How do you grip a surface that is partly greasy and partly polar? The site in question belongs to the helix-turn-helix domain of an InsJ-like protein from insertion element IS150, found in Bacillota. It offers aromatic rings and small hydrophobic side chains alongside glutamines and charged groups, so a binder has to cover the former without stranding the latter.

The target sequence: MDEQQRDEIAAFRWQLIAPVVAEDVTRLERRRILQQIARQHHQIPHSDKTRVSVRTLERWIAAYRQAGFDGLKPKVRDDARKGRVITPEILEHAIAARREVPERSVQQIIDTLEKAGVVPPGLLRRSTLSQHLVRAGYSRKAMLSRMRIPDGFDHSFRSNPSTYYG

The starting design, a 76-residue minibinder: MFEEFMKELKEVKEKYEELAKESEDPTEVLMGFFKPLSALAIRAEEEGDDEFIDALIKIQQNQMKEFLEWRRKKKQ

This is the structural model for those sequences.
Amino acid sequence: MDEQQRDEIAAFRWQLIAPVVAEDVTRLERRRILQQIARQHHQIPHSDKTRVSVRTLERWIAAYRQAGFDGLKPKVRDDARKGRVITPEILEHAIAARREVPERSVQQIIDTLEKAGVVPPGLLRRSTLSQHLVRAGYSRKAMLSRMRIPDGFDHSFRSNPSTYYG
Amino acid sequence: MFEEFMKELKEVKEKYEELAKESEDPTEVLMGFFKPLSALAIRAEEEGDDEFIDALIKIQQNQMKEFLEWRRKKKQ
């Protein structure tokens, strides 16, 4: 996720909490407003979700009061600050391991990279590496789809929703 | 209902523009604009006025783009 995307998400969050933070409101009115916002469908940037919980909205309000607009930027400590953890070089090695044995689990890929000295033990998280492999097109499912599979077999079982309207 | 909502939106926009002339900081002005927009969105959803909801979403998206551009320029 790049800085422009983070800014867009922060601006969306800011728009949602504006009715509560633009003016002082009572605790009862705040709760009512947040419940109304949470029931609505929203076009959430870079997400297929359409709703935000009241708990999430309250967390955003607190973040805004502490750090202003910049406090509303998504915390991508694992990606934004740890993006250098999964460097292009590390990702290349992970892709090679996936290509070597397509059925190898993400944890097995991590074990392989640790054995090879590409990364120290504990540096890679399974979910983080899986996410990067999916983005690069080398998930286990993507590798199987590159094998000869009958055309038209079951598009509906993608790991994320395939319908996109923004 | 669409024309009624568009009239209310125009009034909100006019108030926003008037406040923007008086303020050096568009952040506070834009916050004041988003509050009545949220109220309009709620009412339009209750009435099922999808045409107005689509128009409002586009206006909100445009205002957010302009705000982000303003922030970028102000950092110099």
């Amino acid at each position: 996720m790049d800085e422009q995307q983070r800014d867009e998400i922060a601006a969306f969050r800011w728009q949602l909490i504006a009715p509560v933070v633009a003016e002082d409101v009572t605790r009862l009115e705040r709760r009512r407003i947040l419940q109304q916002i949470a029931r609505q469908h929203h076009q959430i940037p870079h997400s297929d979700k359409t709703r935000v919980s009241v708990r999430t909205l309250e967390r955003w309000i607190a973040a805004y009061r502490q750090a202003g607009f910049d406090g509303l930027k998504p915390k991508v400590r694992d990606d934004a600050r740890k993006g250098r953890v999964i460097t292009p070089e590390i990702l290349e090695h992970a892709i090679a391991a996936r290509r070597e044995v397509p059925e190898r689990s993400v944890q097995q890929i991590i074990d392989t990279l640790e054995k090879a000295g590409v990364v120290p033990p504990g540096l890679l998280r399974r979910s983080t590496l899986s996410q990067h492999l999916v983005r690069a097109g080398y998930s286990r499912k993507a590798m199987l789809s590159r094998m000869r599979i009958p055309d038209g077999f079951d598009h509906s079982f993608r790991s994320n929703p395939s319908t996109y309207y923004g | 209902m669409f024309e009624e909502f568009m009239k209310e939106l125009k009034e909100v926009k006019e108030k926003y523009e008037e406040l923007a002339k008086e303020s050096e900081d568009p952040t506070e002005v834009l916050m004041g604009f988003f509050k009545p927009l949220s109220a309009l969105a709620i009412r339009a959803e209750e009435e099922g006025d999808d045409e107005f909801i689509d128009a409002l979403i586009k206006i909100q998206q445009n205002q957010m783009k302009e705000f982000l551009e303003w922030r970028r320029k102000k950092k110099q």

The binder meets the target with its second and third helices. Each step mutates the reference, meaning the best design so far. All structures and effects reported here are computer predictions, and none is a measurement.

We begin with Ile57Gln/Met64Arg, both on the third helix. Ile57 rests against the target's Gln43, and Met64 against its Ala11. Versus the reference, predicted binding is much stronger, so this variant becomes the reference. Gln57 hydrogen-bonds to the target's Gln43 and His41 backbone. Arg64 keeps the Ala11 contact, reaches the target's Phe12 and Gln15, and hydrogen-bonds to the latter. Both new side chains probably suit their surroundings by combining packing with polar tips, though their shares of the gain can't be separated.

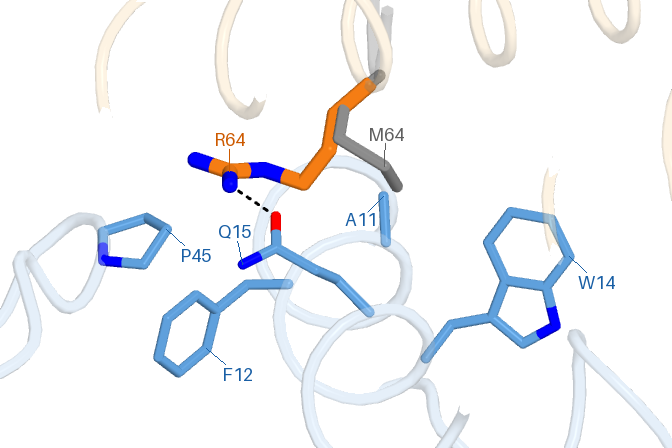
Met64Arg near the target's Ala11, Phe12 and Gln15, with the old side chain gray, the new one orange and target residues blue. Dashes in these pictures mark polar contacts in a single prediction; the discussion ignores those that don't recur across predictions.

Phe33Met/Gln60Pro changes one residue with no consistent target contact, Phe33, and one that lies against the target's Gln15. The pair presumably makes the binder far inferior to the reference. No reliable bound arrangement emerges. Proline is the natural suspect, since it lacks the backbone NH a helix needs, but Phe33 may also support the binder's fold.

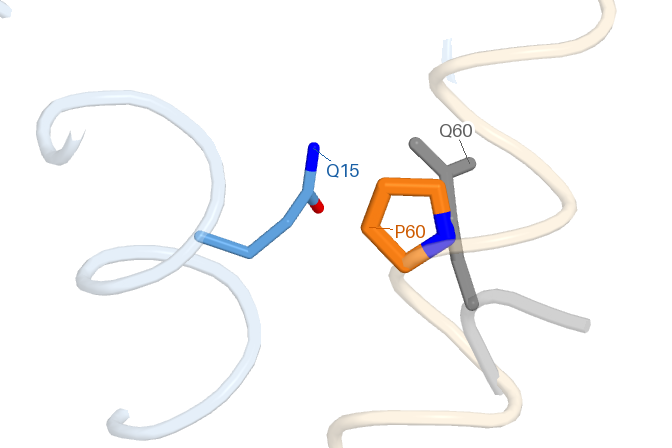
Gln60Pro beside the target's Gln15.

Next is Phe34Asn/Arg71Tyr. Phe34 sits on the target's Trp14 and Gln15, while Arg71 leans on its Phe69 and forms a salt bridge with Asp70. The verdict is a probable large impairment. Asn34 touches Gln15 and Ala18 but misses Trp14, and Tyr71 keeps Phe69 but offers Asp70 only a hydrogen bond. Losing both a ring contact and a charge pair could explain the drop.

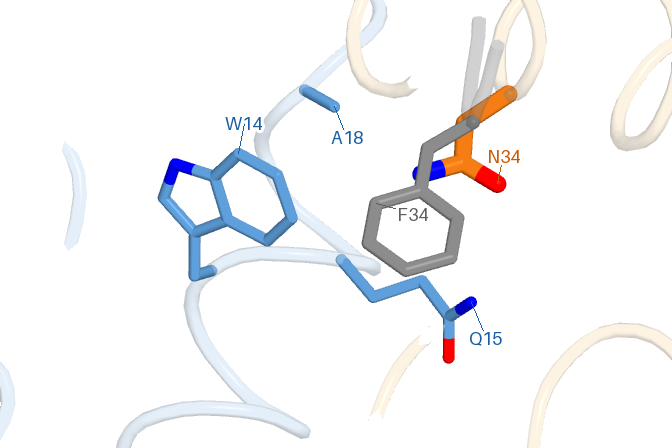
Phe34Asn with the target's Trp14, Gln15 and Ala18.

Ile42Gln/Glu45Asn alters two second-helix residues that touch the target's Gln36 and Gln40, respectively. Going by the prediction, this is a non-event for binding, and the reference stays. Each new side chain keeps its predecessor's partner. This polar edge of the site apparently needs neither a hydrophobe at 42 nor a charge at 45.

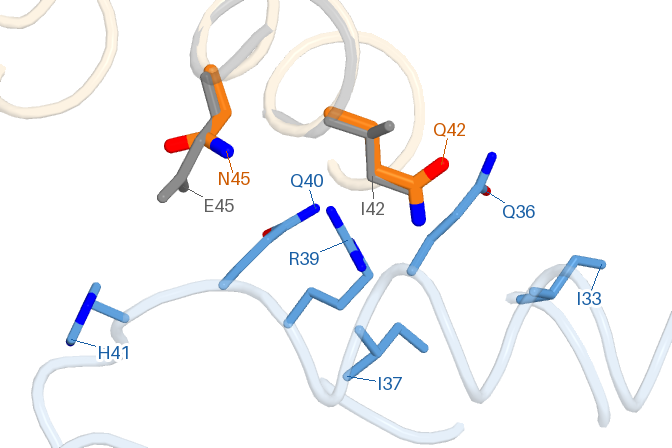
Ile42Gln/Glu45Asn near the target's Gln36, Arg39, Gln40 and His41.

In Ala41Leu/Arg71Lys, the old alanine has a backbone hydrogen bond with the target's Gln40, and the arginine holds its Phe69 and Asp70. The computed effect on binding is strongly negative. Leu41 makes no lasting contact, Lys71 turns to pair with the target's Asp7, and the binder's Met31 loses three of its partners. Leucine's bulk may disturb the fit, or lysine may be a poor substitute for arginine's flat guanidinium against a ring.

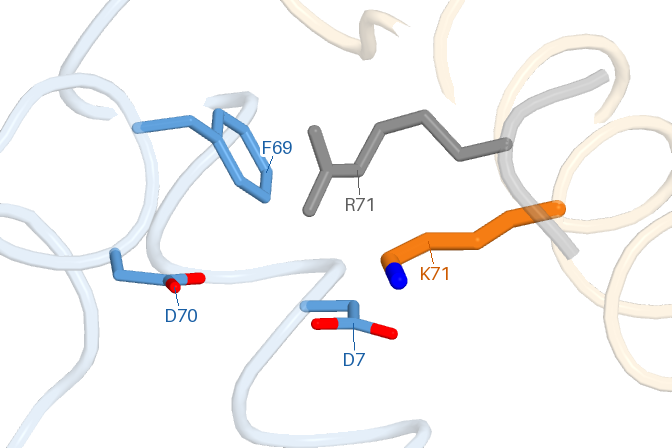
Arg71Lys among the target's Asp7, Phe69 and Asp70.

Arg64Glu/Leu68Pro replaces the arginine that bonds to the target's Gln15 and a leucine nestled among its Asp7, Glu8, Ala11 and Phe69. This variant is predicted to engage the target far less strongly than the reference does. It has no convincing docked position. Proline likely distorts the third helix, while glutamate brings negative charge toward an already acidic stretch of the target.

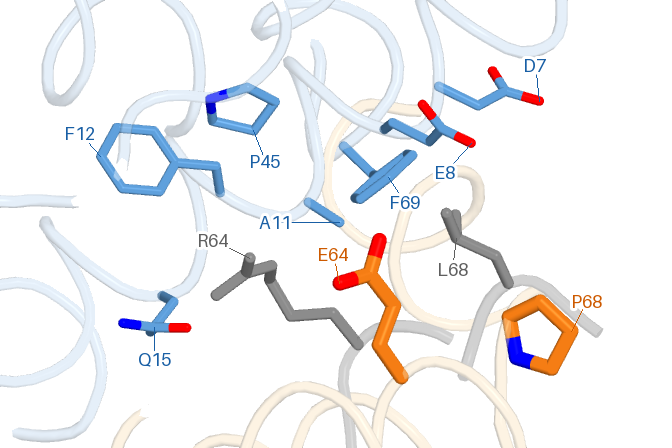
Arg64Glu/Leu68Pro laid onto the earlier design's pose, near the target's Asp7, Glu8, Ala11, Gln15 and Phe69.

Now take Met31Ala/Ala55Ile. Met31 spreads across the target's Trp14, Ala18, Val21, Ala22 and Tyr64, whereas Ala55 has no regular partner there. Against the reference, expected binding is weaker. Ala31 reaches only Ala22, and Ile55 stays out of the interface. The simplest reading is that a methyl group leaves this hydrophobic patch underfilled.

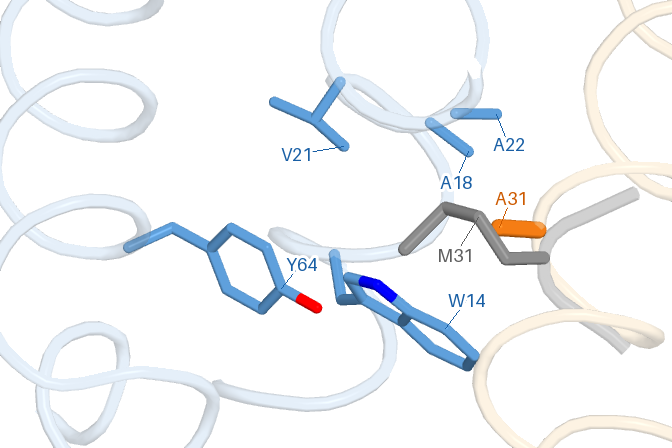
Met31Ala facing the target's Trp14, Ala18, Val21, Ala22 and Tyr64.

Met31Gln/Phe34Ala changes two neighbors that share the target's Trp14. As modelled, it leaves the binder far inferior to the reference. Gln31 still touches Trp14 and hydrogen-bonds to the target's Tyr64, but abandons Ala18, Val21 and Ala22, while Ala34 touches only Ala18. One new hydrogen bond seems poor compensation for so much nonpolar packing.

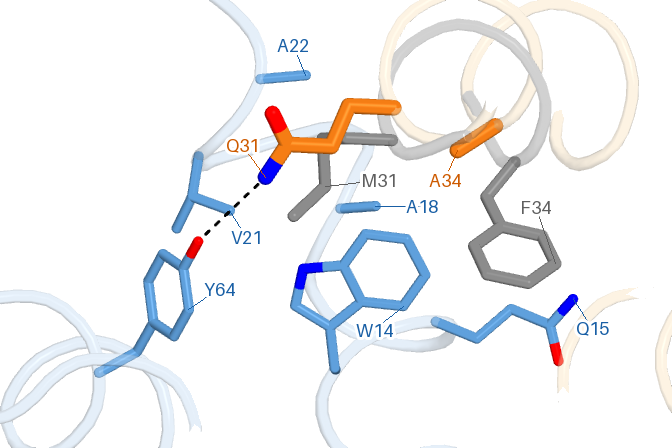
Met31Gln/Phe34Ala around the target's Trp14, Ala18, Val21 and Tyr64.

With Glu45Asp/Arg64Pro, the residues replaced are the glutamate on the target's Gln40 and the arginine spanning its Ala11, Phe12 and Gln15. The result is a probable severe impairment. Asp45 gains a salt bridge with the target's Arg39, but Pro64 retains only Ala11, and the binder's Gln57 loses its hydrogen bond to Gln43. Since position 45 has already tolerated asparagine, the helix-breaking proline is the likelier cause.

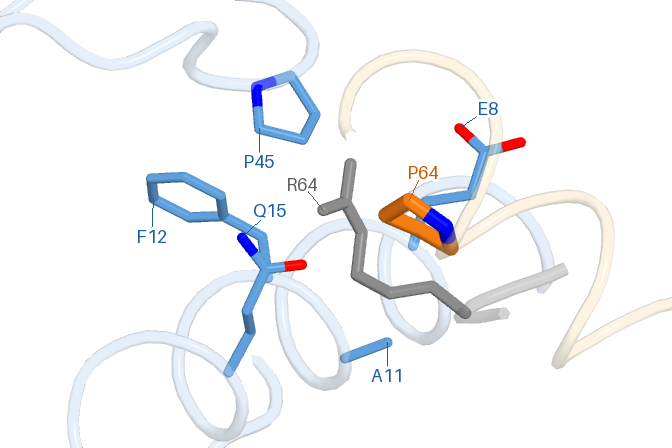
Arg64Pro near the target's Ala11, Phe12 and Gln15.

Pro26Ile/Glu66Arg involves two residues, on the second and third helices, that make no consistent contact with the target. By the prediction, it is a gain for binding, and both mutations join the reference. Neither new residue settles against the target. The binder even loses Thr27's contact with Trp14 and Gln57's bond to the His41 backbone, so the contacts don't explain the result. An effect on the binder's own shape or charge is possible.

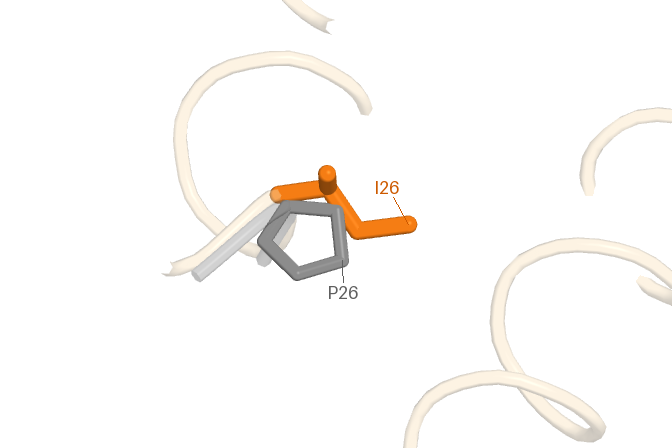
Pro26Ile, with no target residue close enough to be drawn.

Phe34Leu/Arg71Ser exchanges the ring that now covers the target's Trp14, Gln15 and Ala18, along with the arginine paired to its Asp70. The predicted effect on binding is sharply negative. No dependable complex forms. Leucine is hydrophobic but lacks a flat aromatic face, and serine is short and uncharged, so either could be responsible.

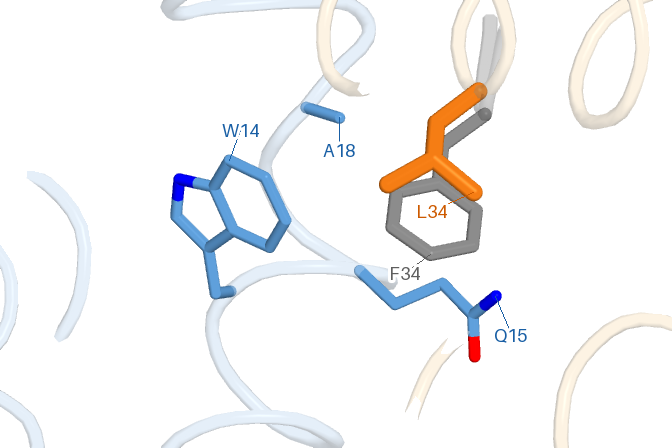
Phe34Leu with the target's Trp14, Gln15 and Ala18.

In Gln57Thr/Gln60Leu, the first glutamine hydrogen-bonds to the target's Gln43 and the second rests on its Gln15. This variant is expected to engage the target much less strongly than the reference. Its placement is uncertain, leaving no contacts to interpret. Threonine may be too short to reach Gln43, and leucine may be a poor neighbor for the Gln15 amide.

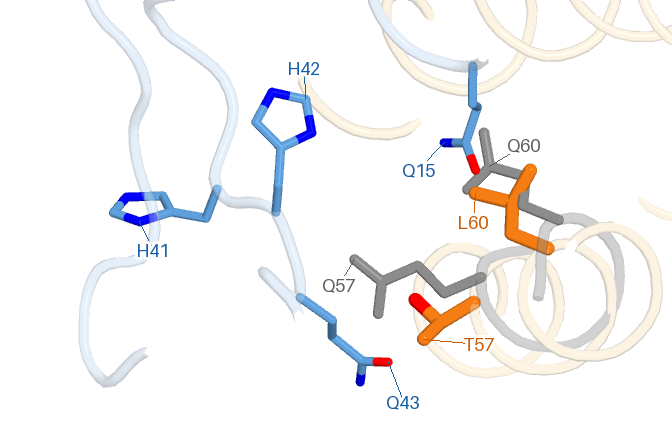
Gln57Thr/Gln60Leu laid onto the earlier design's pose, near the target's Gln15, His41 and Gln43.

Arg64Leu/Phe67Lys swaps out the arginine bonded to the target's Gln15 and a phenylalanine touching its Trp14 and Phe69. Compared with the reference, modelled binding is far weaker. The binder again finds no trustworthy position. The chemistry looks inverted: leucine cannot hydrogen-bond to Gln15, and lysine brings a charge to two aromatic rings.

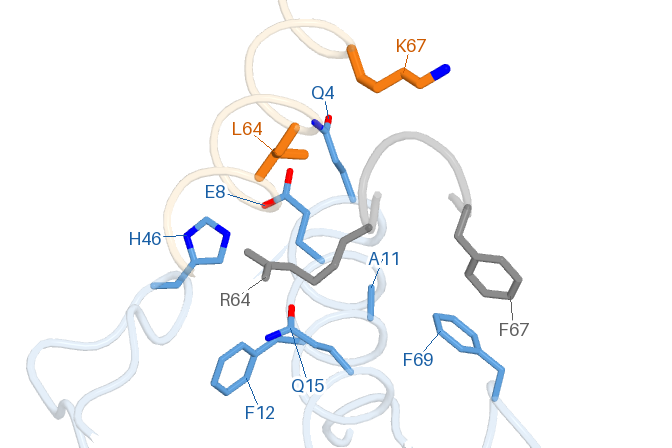
Arg64Leu/Phe67Lys laid onto the earlier design's pose, near the target's Ala11, Phe12, Gln15 and Phe69.

Arg64Lys/Phe67Tyr revisits those two residues, with their hold on the target's Gln15, Trp14 and Phe69. It presumably makes the binder far inferior to the reference. The binder shifts on the target, and neither new side chain keeps a stable contact. Lysine preserves the charge and tyrosine the ring, which suggests that shape and hydrogen-bonding geometry matter at one or both positions.

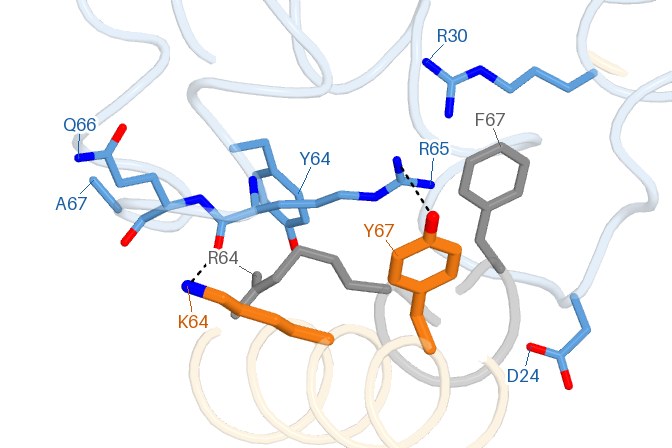
Arg64Lys/Phe67Tyr with the old binder laid onto the new pose, near the target's Asp24, Arg30, Tyr64 and Arg65.

Phe34Tyr/Arg64Lys changes two residues that both touch the target's Gln15, one from each helix. The outcome is a probable major impairment. No bound arrangement is predicted with any confidence. Lysine at 64 has now appeared in two large losses, hinting that charge alone cannot replace arginine, although tyrosine could contribute here too.

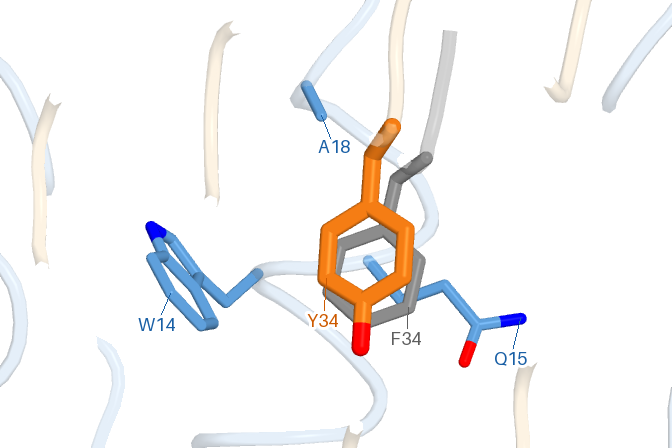
Phe34Tyr from the Phe34Tyr/Arg64Lys variant, with the target's Trp14, Gln15 and Ala18.

Phe34Tyr/Phe67Ile replaces both phenylalanines that touch the target's Trp14. As I read the prediction, it is a heavy loss for binding. Tyr34 keeps the target's Gln15 and Ala18 but slips off Trp14, while Ile67 keeps Trp14 and lets go of Phe69. Packing around the target's rings is thinner, though this step alone cannot say which change matters.

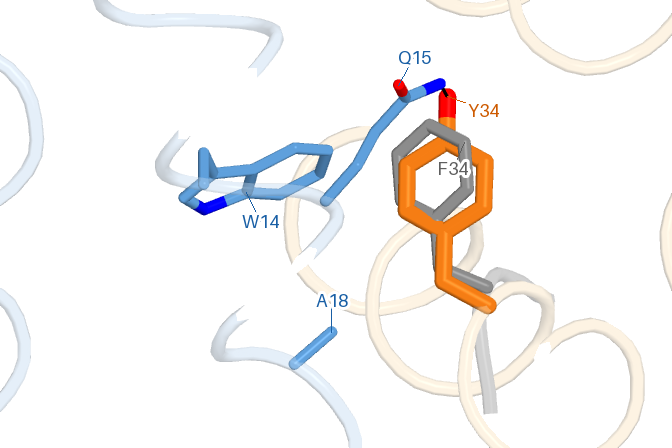
Phe34Tyr from the Phe34Tyr/Phe67Ile variant, with the target's Trp14, Gln15 and Ala18.

Phe34Tyr/Ala41Lys pairs the same change over the target's Trp14, Gln15 and Ala18 with one at the alanine whose backbone bonds to Gln40. The computed effect on binding is strongly negative. Tyr34 keeps all three partners this time, Lys41 only grazes the target around Gln40, and the binder's Leu68 loses the target's Phe69. Tyrosine has fared badly with three different companions, so its hydroxyl is probably unwelcome, even where the contacts look intact.

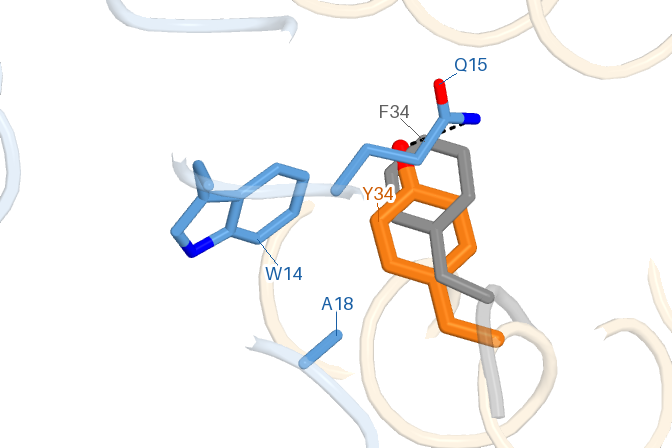
Phe34Tyr from the Phe34Tyr/Ala41Lys variant, with the target's Trp14, Gln15 and Ala18.

Met31Ile/Phe67Ile replaces the methionine on the target's hydrophobic patch and the phenylalanine on its Trp14 and Phe69. This variant is predicted to engage the target about as strongly as the reference, which stays in place. Ile31 keeps the target's Trp14, Ala18, Val21 and Ala22, missing only Tyr64, and Ile67 keeps Trp14. Both positions seem to accept another sizable hydrophobe. That also points to Tyr34 as the main liability in Phe34Tyr/Phe67Ile.

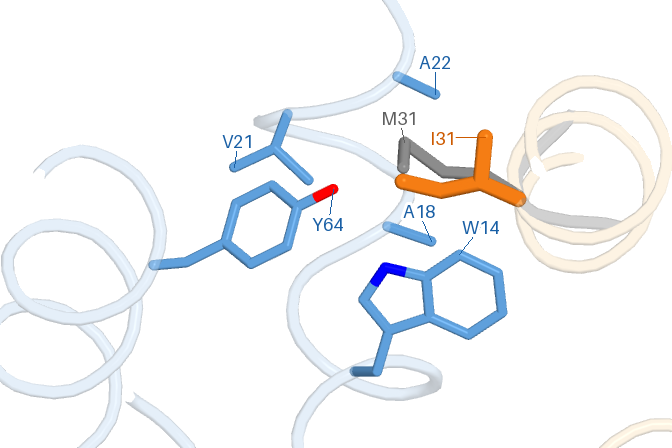
Met31Ile facing the target's Trp14, Ala18, Val21, Ala22 and Tyr64.

The best design overall carries Pro26Ile/Ile57Gln/Met64Arg/Glu66Arg. It is predicted to bind far better than the start, and its interface is modelled with confidence.

The final sequence: MFEEFMKELKEVKEKYEELAKESEDITEVLMGFFKPLSALAIRAEEEGDDEFIDALQKIQQNQRKRFLEWRRKKKQ

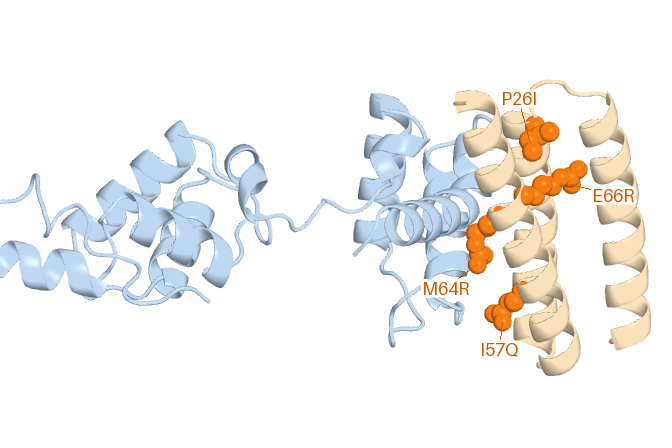
The whole final complex, with the target pale blue, the binder pale orange and the side chains that differ from the start as orange spheres.

So what does this target want? The predictions favor a hydrophobic cluster around its Trp14, supplied by binder positions 30, 31, 34 and 67, with Leu68 extending the cover to the target's Ala11 and Phe69. Position 34 looks the most selective, as every variant without phenylalanine there does much worse. Methionine or isoleucine serves at 31, and phenylalanine or isoleucine at 67.

Around that cluster, the predictions favor long polar side chains that both pack and bond: Arg64 to the target's Gln15, Gln57 to its Gln43, and Arg71 to its Phe69 and Asp70. The binder's Gln60 also rests on Gln15, and its Lys35 pairs with the target's Glu23, a contact no step tests directly. Positions 42 and 45 look forgiving, while Ile26 and Arg66 are favored together for reasons the contacts leave open.

The predictions argue against proline in the third helix, bulky residues at 41, small or polar replacements in the hydrophobic cluster, and treating lysine as arginine or tyrosine as phenylalanine. Because every step changes two residues, these preferences are firmest where the same pattern recurs with different companions.